The target was endonuclease YncB, a thermonuclease-family protein from Sediminibacterium ginsengisoli. The site was one face of a helix together with the loop leading into it.

Target sequence: MKSCLKNKLQTGVQYMMILNAMKFFLKSWVFIFLLLTGCGDRKKSKQVPLIFEASIIRITDGDTYHIVYNGEKKTVRLAHIDCAEILQPYGEAAKSFAATLCLGKKVVVRTTGKTDRYKRIVGEIILINGINLNKELIRNGLAWHFKQYSDDLEYAVLELAARKQHIGIWTQENPVAPWVWRHK

Starting design, a helical minibinder of 68 residues: MSVVDAWRAFFRGRIDFAEILAEFGDDDDFREFIRELLELLAEGGSLAEKAREALEELEESEREAARQ

Co-folded model of the target and the binder:
Amino acid sequence: MKSCLKNKLQTGVQYMMILNAMKFFLKSWVFIFLLLTGCGDRKKSKQVPLIFEASIIRITDGDTYHIVYNGEKKTVRLAHIDCAEILQPYGEAAKSFAATLCLGKKVVVRTTGKTDRYKRIVGEIILINGINLNKELIRNGLAWHFKQYSDDLEYAVLELAARKQHIGIWTQENPVAPWVWRHK
Amino acid sequence: MSVVDAWRAFFRGRIDFAEILAEFGDDDDFREFIRELLELLAEGGSLAEKAREALEELEESEREAARQ
Repeated sequence: MKSCLKNKLQTGVQYMMILNAMKFFLKSWVFIFLLLTGCGDRKKSKQVPLIFEASIIRITDGDTYHIVYNGEKKTVRLAHIDCAEILQPYGEAAKSFAATLCLGKKVVVRTTGKTDRYKRIVGEIILINGINLNKELIRNGLAWHFKQYSDDLEYAVLELAARKQHIGIWTQENPVAPWVWRHK
Repeated sequence: MSVVDAWRAFFRGRIDFAEILAEFGDDDDFREFIRELLELLAEGGSLAEKAREALEELEESEREAARQ
């Protein structure tokens, strides 16, 4: 009975997140349509709605994705997480996992409303089946919660759960975070 | 209120840690989960200071219980 709490926290958090994302999608689609239908002759393509559909055309690494939205190429940096660098342990694994799930497919991008210093869209990628790709990467031990840029507790809980299950990154004796790796 | 919602409220200053302990603190598995989560957050980032404060409060709560 007491060990069920750990399972409930992992499963229940995932289930609640999926259901909430689905409800949000329905409401947000009406908003996206209104924005698209109201545009005049001076619309700049550098801005996107807070929630929109796009196609994934290329994945650079586990947390950097190239998309097409309204015929324009954009770059998405996954919010809340940091994947290993390509040459770091689990870097290629994170990229391959993401590619299996979303490469060449339509997804929903839920942006934070912010861009990073490289002008990338910072957001979450939601698969057509409602699964949050950012969270699946953490859950499978293929990314860290990026605590310096994210105070989202759900992501912290998902990382802790992956650590306790010794999944992916967390099978390593002394895993090195990507932000540490970058400064070597 | 879900566990994640309670933690969100605590870190945003809407409730204090004593309220978290009152709602969830009787469960030994939850107390161990709390400790581990707070220790992870205390390693760094924007929540680290508040996480360290909560760890001290959790430890004091456990000392109080042990005196009885």

The target's helix presented a hydrophobic strip of Leu153, Ala156, Val157 and Leu160, edged by the charged Glu154, Glu159, Arg163 and Lys164, while the loop supplied Lys147, Gln148 and Asp151. The starting binder covered this surface with Phe33, Glu36, Leu37 and Leu40 from its third helix, helped by Phe11 from the first and Leu47 from the fourth. All structures and outcomes here came from computation, and no affinity was measured.

The first step, V3M, ranked about the same as the starting design. Neither valine nor the longer methionine made a lasting contact with the target from this position in the binder's first helix.

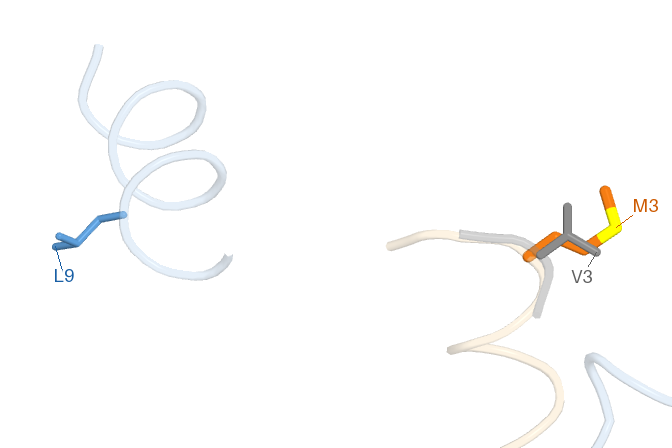
V3M near target Leu9, with the old side chain in gray, the new one in orange and the target in blue. Each close-up shows one of several predicted models, with close polar atoms joined by dashes; some don't hold up in repeat predictions, and the text doesn't count them.

D28W, in the third helix, also left the ranking essentially unchanged. It traded a small acid for a large aromatic ring, but neither engaged the target.

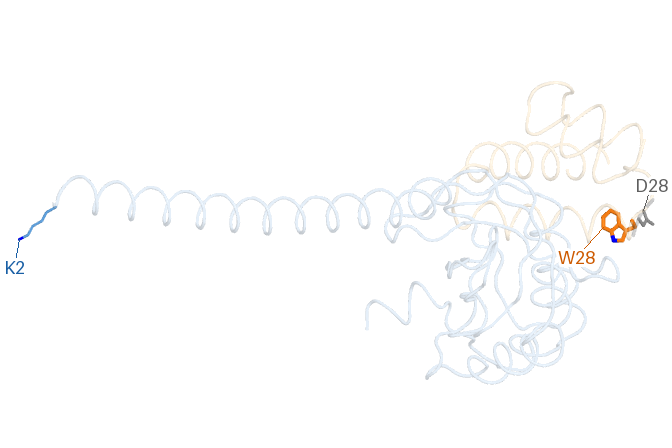
D28W shown with target Lys2.

D28L was likewise neutral. Leucine found no steady partner either, suggesting that hydrophobic surface at this position had nothing to bury itself against.

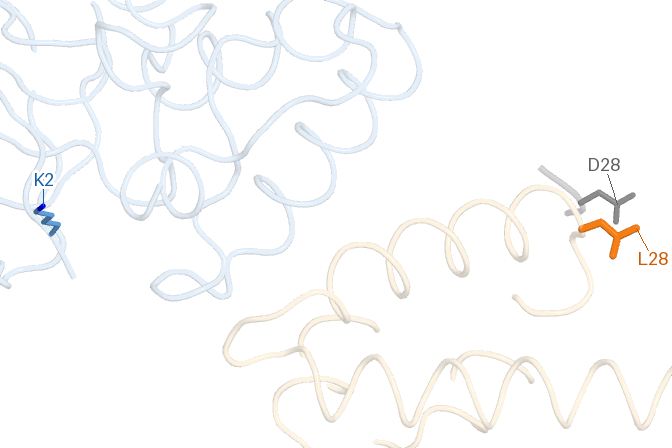
D28L shown with target Lys2.

F11Y came out roughly level, so the starting design remained the current lead. Phenylalanine had rested against target Leu153, whereas tyrosine only grazed Asp151 in a shifted pose.

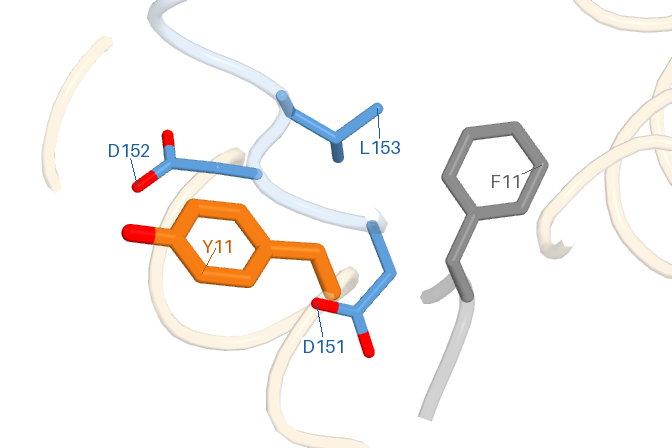
F11Y beside target Asp151, Asp152 and Leu153.

F30N outperformed the starting design in silico by a wide margin and became the current lead. Neither residue at this third-helix position held a contact with the target, although binder Arg8 now settled against target Leu153. Replacing the ring with a small polar amide may have altered how the binder's helices sat together, but the contacts alone did not explain so large a gain.

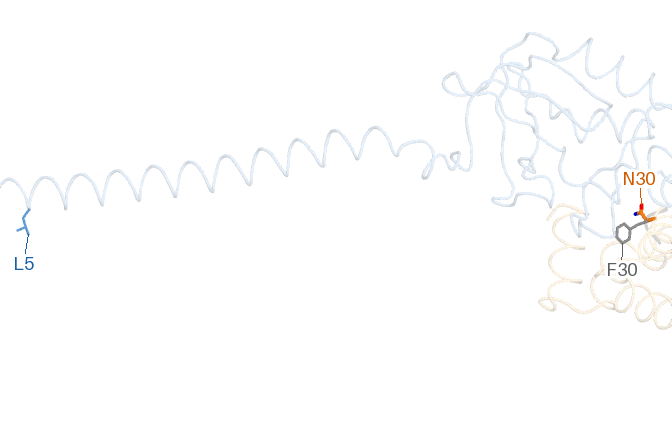
F30N shown with target Leu5.

The next step, E53R, made no appreciable difference. Both side chains stayed clear of the target, so reversing this charge in the fourth helix had no evident bearing on the interface.

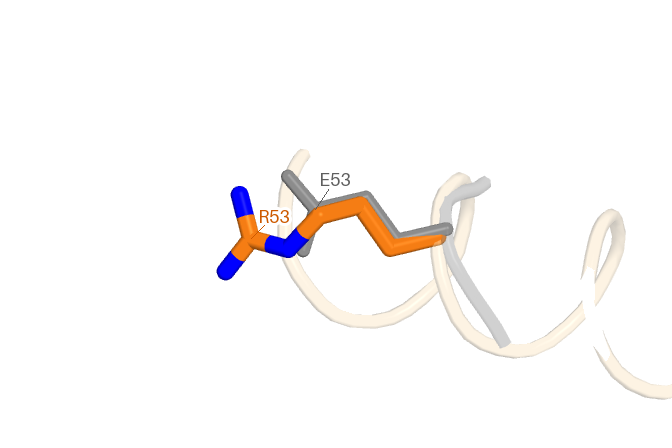
E53R, with no target residue near enough to be drawn.

L41M ranked far worse than the current lead. Leucine, in the third helix, had lightly brushed target Lys147, Leu153 and Ala156, while methionine leaned on Leu153 alone. Perhaps the compact, branched leucine fitted among those residues in a way that a longer, more flexible chain could not.

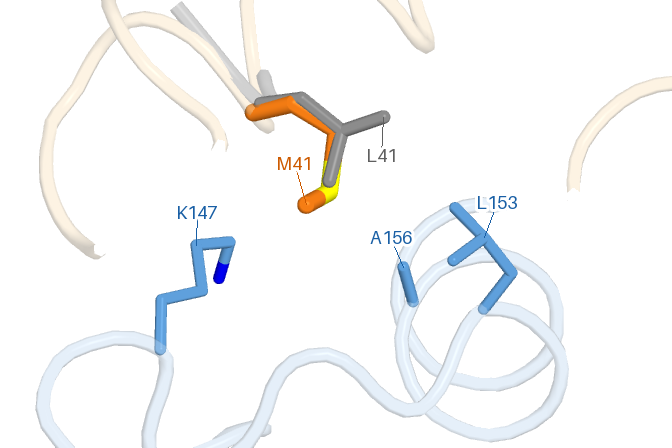
L41M among target Lys147, Leu153 and Ala156.

Tried again with Asn30 in place, F11Y underperformed in silico. Tyrosine kept the contact that phenylalanine had made with target Leu153, but binder Arg8 lost its own. The hydroxyl had brought no benefit in either background, and its cost here may have come from disturbing a neighbour.

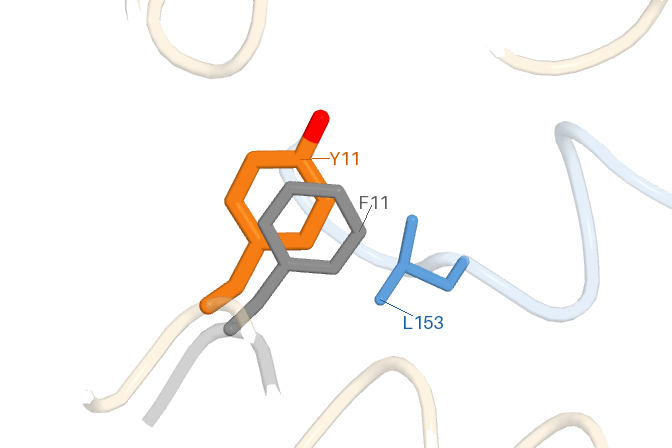
F11Y against target Leu153.

With L41F, the design ranked far worse. The ring gave up leucine's light touch on target Leu153 and pressed on His145, Lys147 and Ala156, and the pose moved. Binder Arg12 and Glu43 gained salt bridges to target Asp151 and Arg163, respectively, but binder Arg8 and Phe11 came off Leu153 and Phe33 came off Leu160. The new ion pairs apparently could not pay for the lost hydrophobic packing.

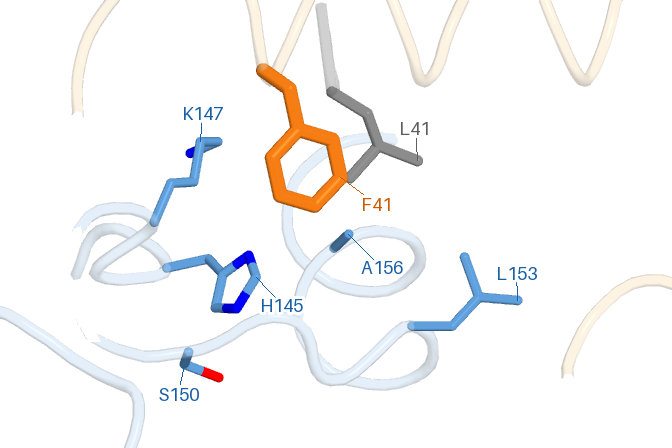
L41F with target His145, Lys147, Ser150, Leu153 and Ala156.

R8H, in the first helix, ranked worse than the current lead. Arginine had lain against target Leu153 while forming a salt bridge with Glu154. Histidine kept the packing and hydrogen-bonded to the Leu153 backbone, but it is shorter and mostly uncharged, and the loss of the salt bridge plausibly outweighed the new bond.

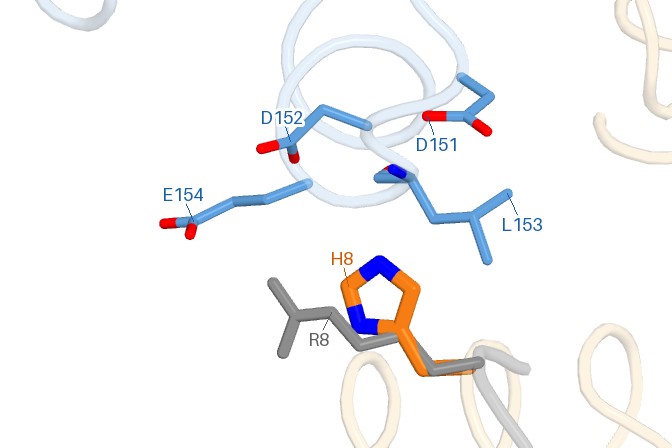
R8H beside target Asp151, Asp152, Leu153 and Glu154.

L40I underperformed in silico. Both isomers contacted target Lys147 and Leu160, with isoleucine touching Arg163 in place of Glu159. That exchange did not clearly account for the result, though branching next to the backbone changes the packing shape and suits a helix less well.

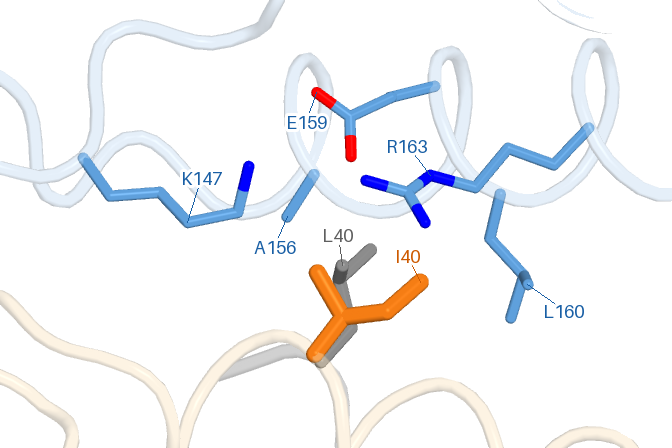
L40I facing target Lys147, Ala156, Glu159, Leu160 and Arg163.

The ranking was also worse after V4G. Valine had rested on target Glu154, and glycine left no side chain to do so. Binder Arg8 lost Leu153 and Leu37 lost Leu160, although Glu43 gained a salt bridge to Arg163. Removing a contact while making the first helix more flexible probably loosened the fit.

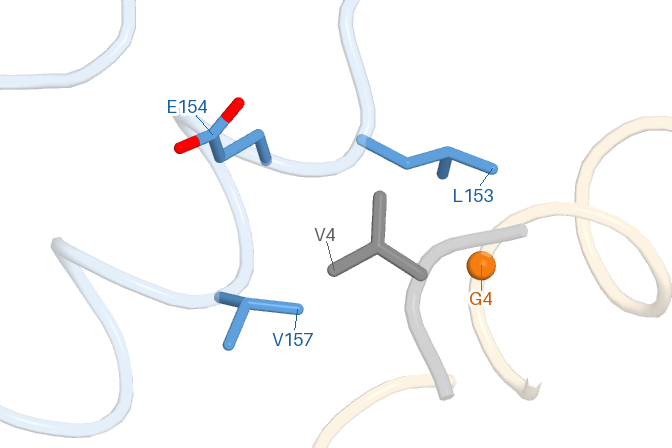
V4G near target Leu153, Glu154 and Val157.

S46Y, in the loop after the binder's third helix, ranked worse. Serine had only skimmed target Lys147 and Asp151, whereas tyrosine spread over Tyr149, Ser150 and Asp151 and made a main-chain hydrogen bond with Lys147. The richer contacts did not explain the decline, but they showed that touching more of the target need not improve a prediction.

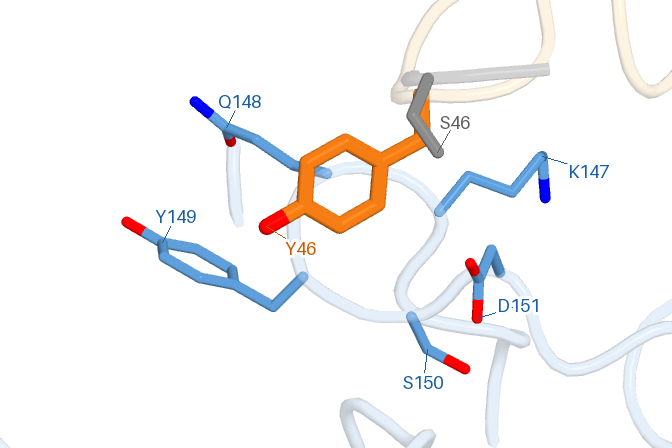
S46Y along the target loop from Lys147 to Asp151.

R8K underperformed the current lead in silico. Lysine preserved the positive charge and the contact with target Leu153, yet made no salt bridge to Glu154. Since histidine had lost the same interaction, arginine's reach and broad guanidinium group seemed to matter in this background.

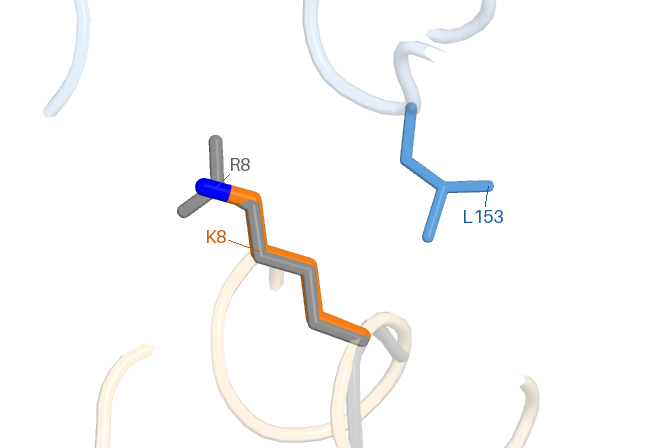
R8K beside target Leu153, with the old binder superposed on the new pose.

L41Y ranked far worse. Like phenylalanine, tyrosine left target Leu153 for His145, Lys147 and Ala156. Binder Leu37 picked up Leu153 and Leu40 picked up Ala156, but Arg8 and Phe11 lost Leu153 and Leu37 lost Val157. Binder Glu43 also came close to the like-charged target Glu159. Again, a ring seemed too bulky to preserve the surrounding fit.

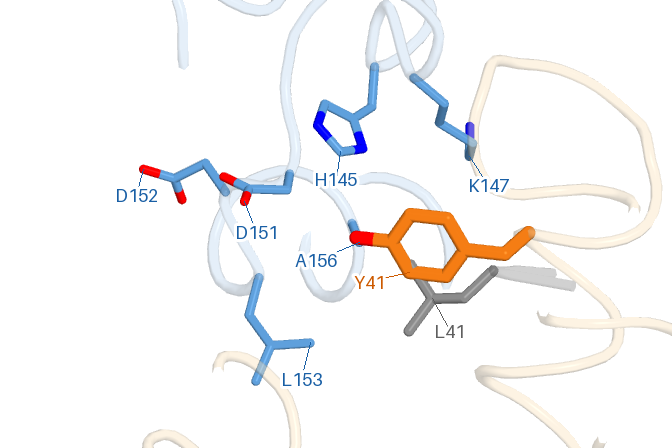
L41Y with target His145, Lys147, Asp151, Asp152, Leu153 and Ala156.

W7L outperformed the current lead in silico and replaced it, carrying Asn30 forward. Tryptophan and leucine alike made only glancing contact with target Leu153 from the first helix, so the benefit was probably indirect. Binder Glu43 gained a salt bridge to target Arg163 and Ser46 a main-chain hydrogen bond to Lys147, while Arg8 and Leu47 let go of Leu153. The smaller side chain may have let the binder reseat, though both new bonds had also appeared in poorer designs and were no guarantee of improvement.

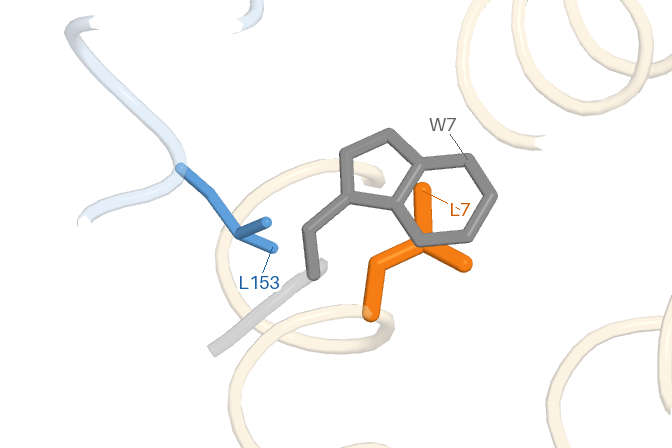
W7L next to target Leu153.

Repeated on this new lead, L41Y ranked worse. Leucine now sat properly against target Leu153, and tyrosine kept that contact while extending to His145, Lys147 and Ala156. Binder Arg8 regained Leu153 and Arg12 paired with Asp151, but Val4 and Phe33 lost Val157, Ser46 lost its bond to Lys147, and Glu43 again approached Glu159. The ring appeared to win its own contacts at the expense of others.

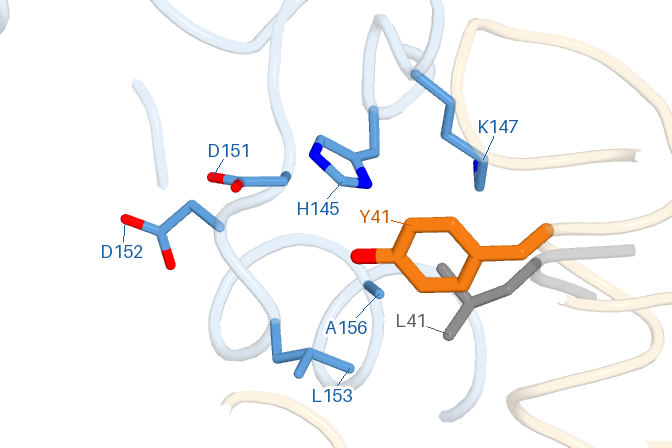
L41Y in the Leu7 background, with target His145, Lys147, Asp151, Asp152, Leu153 and Ala156.

The best design overall therefore carried two changes, F30N and W7L. It ranked far better than the start, and its interface was predicted with confidence.

Final sequence: MSVVDALRAFFRGRIDFAEILAEFGDDDDNREFIRELLELLAEGGSLAEKAREALEELEESEREAARQ

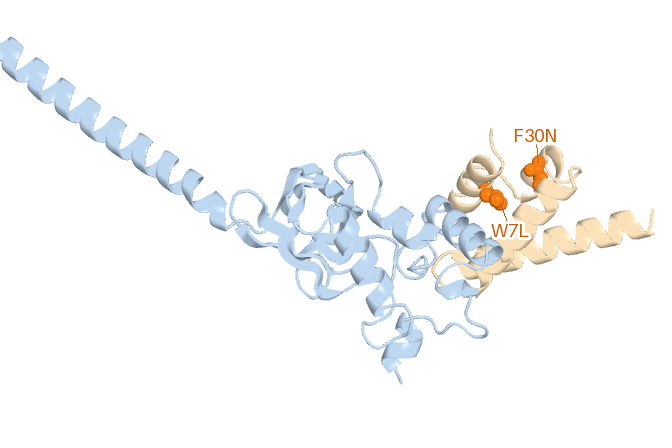
The final complex, with the target in pale blue, the binder in pale orange and the side chains that differ from the start as orange spheres.

For this target, the predictions favored close hydrophobic cover of the helical strip. Binder Phe33 and Leu37 lay over target Val157 and Leu160, with Leu37 also reaching Ala156, while Val4 met Val157 and both Phe11 and Leu41 met Leu153. Binder Leu40 spanned Lys147, Glu159, Leu160 and Arg163. Around the rim, the models paired acidic binder residues with basic target ones, Glu36 with Lys164 and Glu43 with Arg163, and placed the Ser46 backbone against Lys147 and Leu47 against Asp151. Of these, positions 33, 36, 37, 43 and 47 were never varied, so their roles rested on modelled contacts alone.

The predictions preferred leucine at 40 and especially at 41, phenylalanine at 11 and the small serine at 46. Arginine was preferred at 8 while it could reach target Glu154, although it held no steady contact in the final model. They disfavored methionine or an aromatic ring at 41, isoleucine at 40, glycine at 4 and tyrosine at 11 or 46, and were indifferent to the changes tried at 3, 28 and 53. Both gains came from replacing a large aromatic residue that made little or no target contact, with asparagine at 30 and leucine at 7, which suggested that residues behind the interface can shape how well it fits.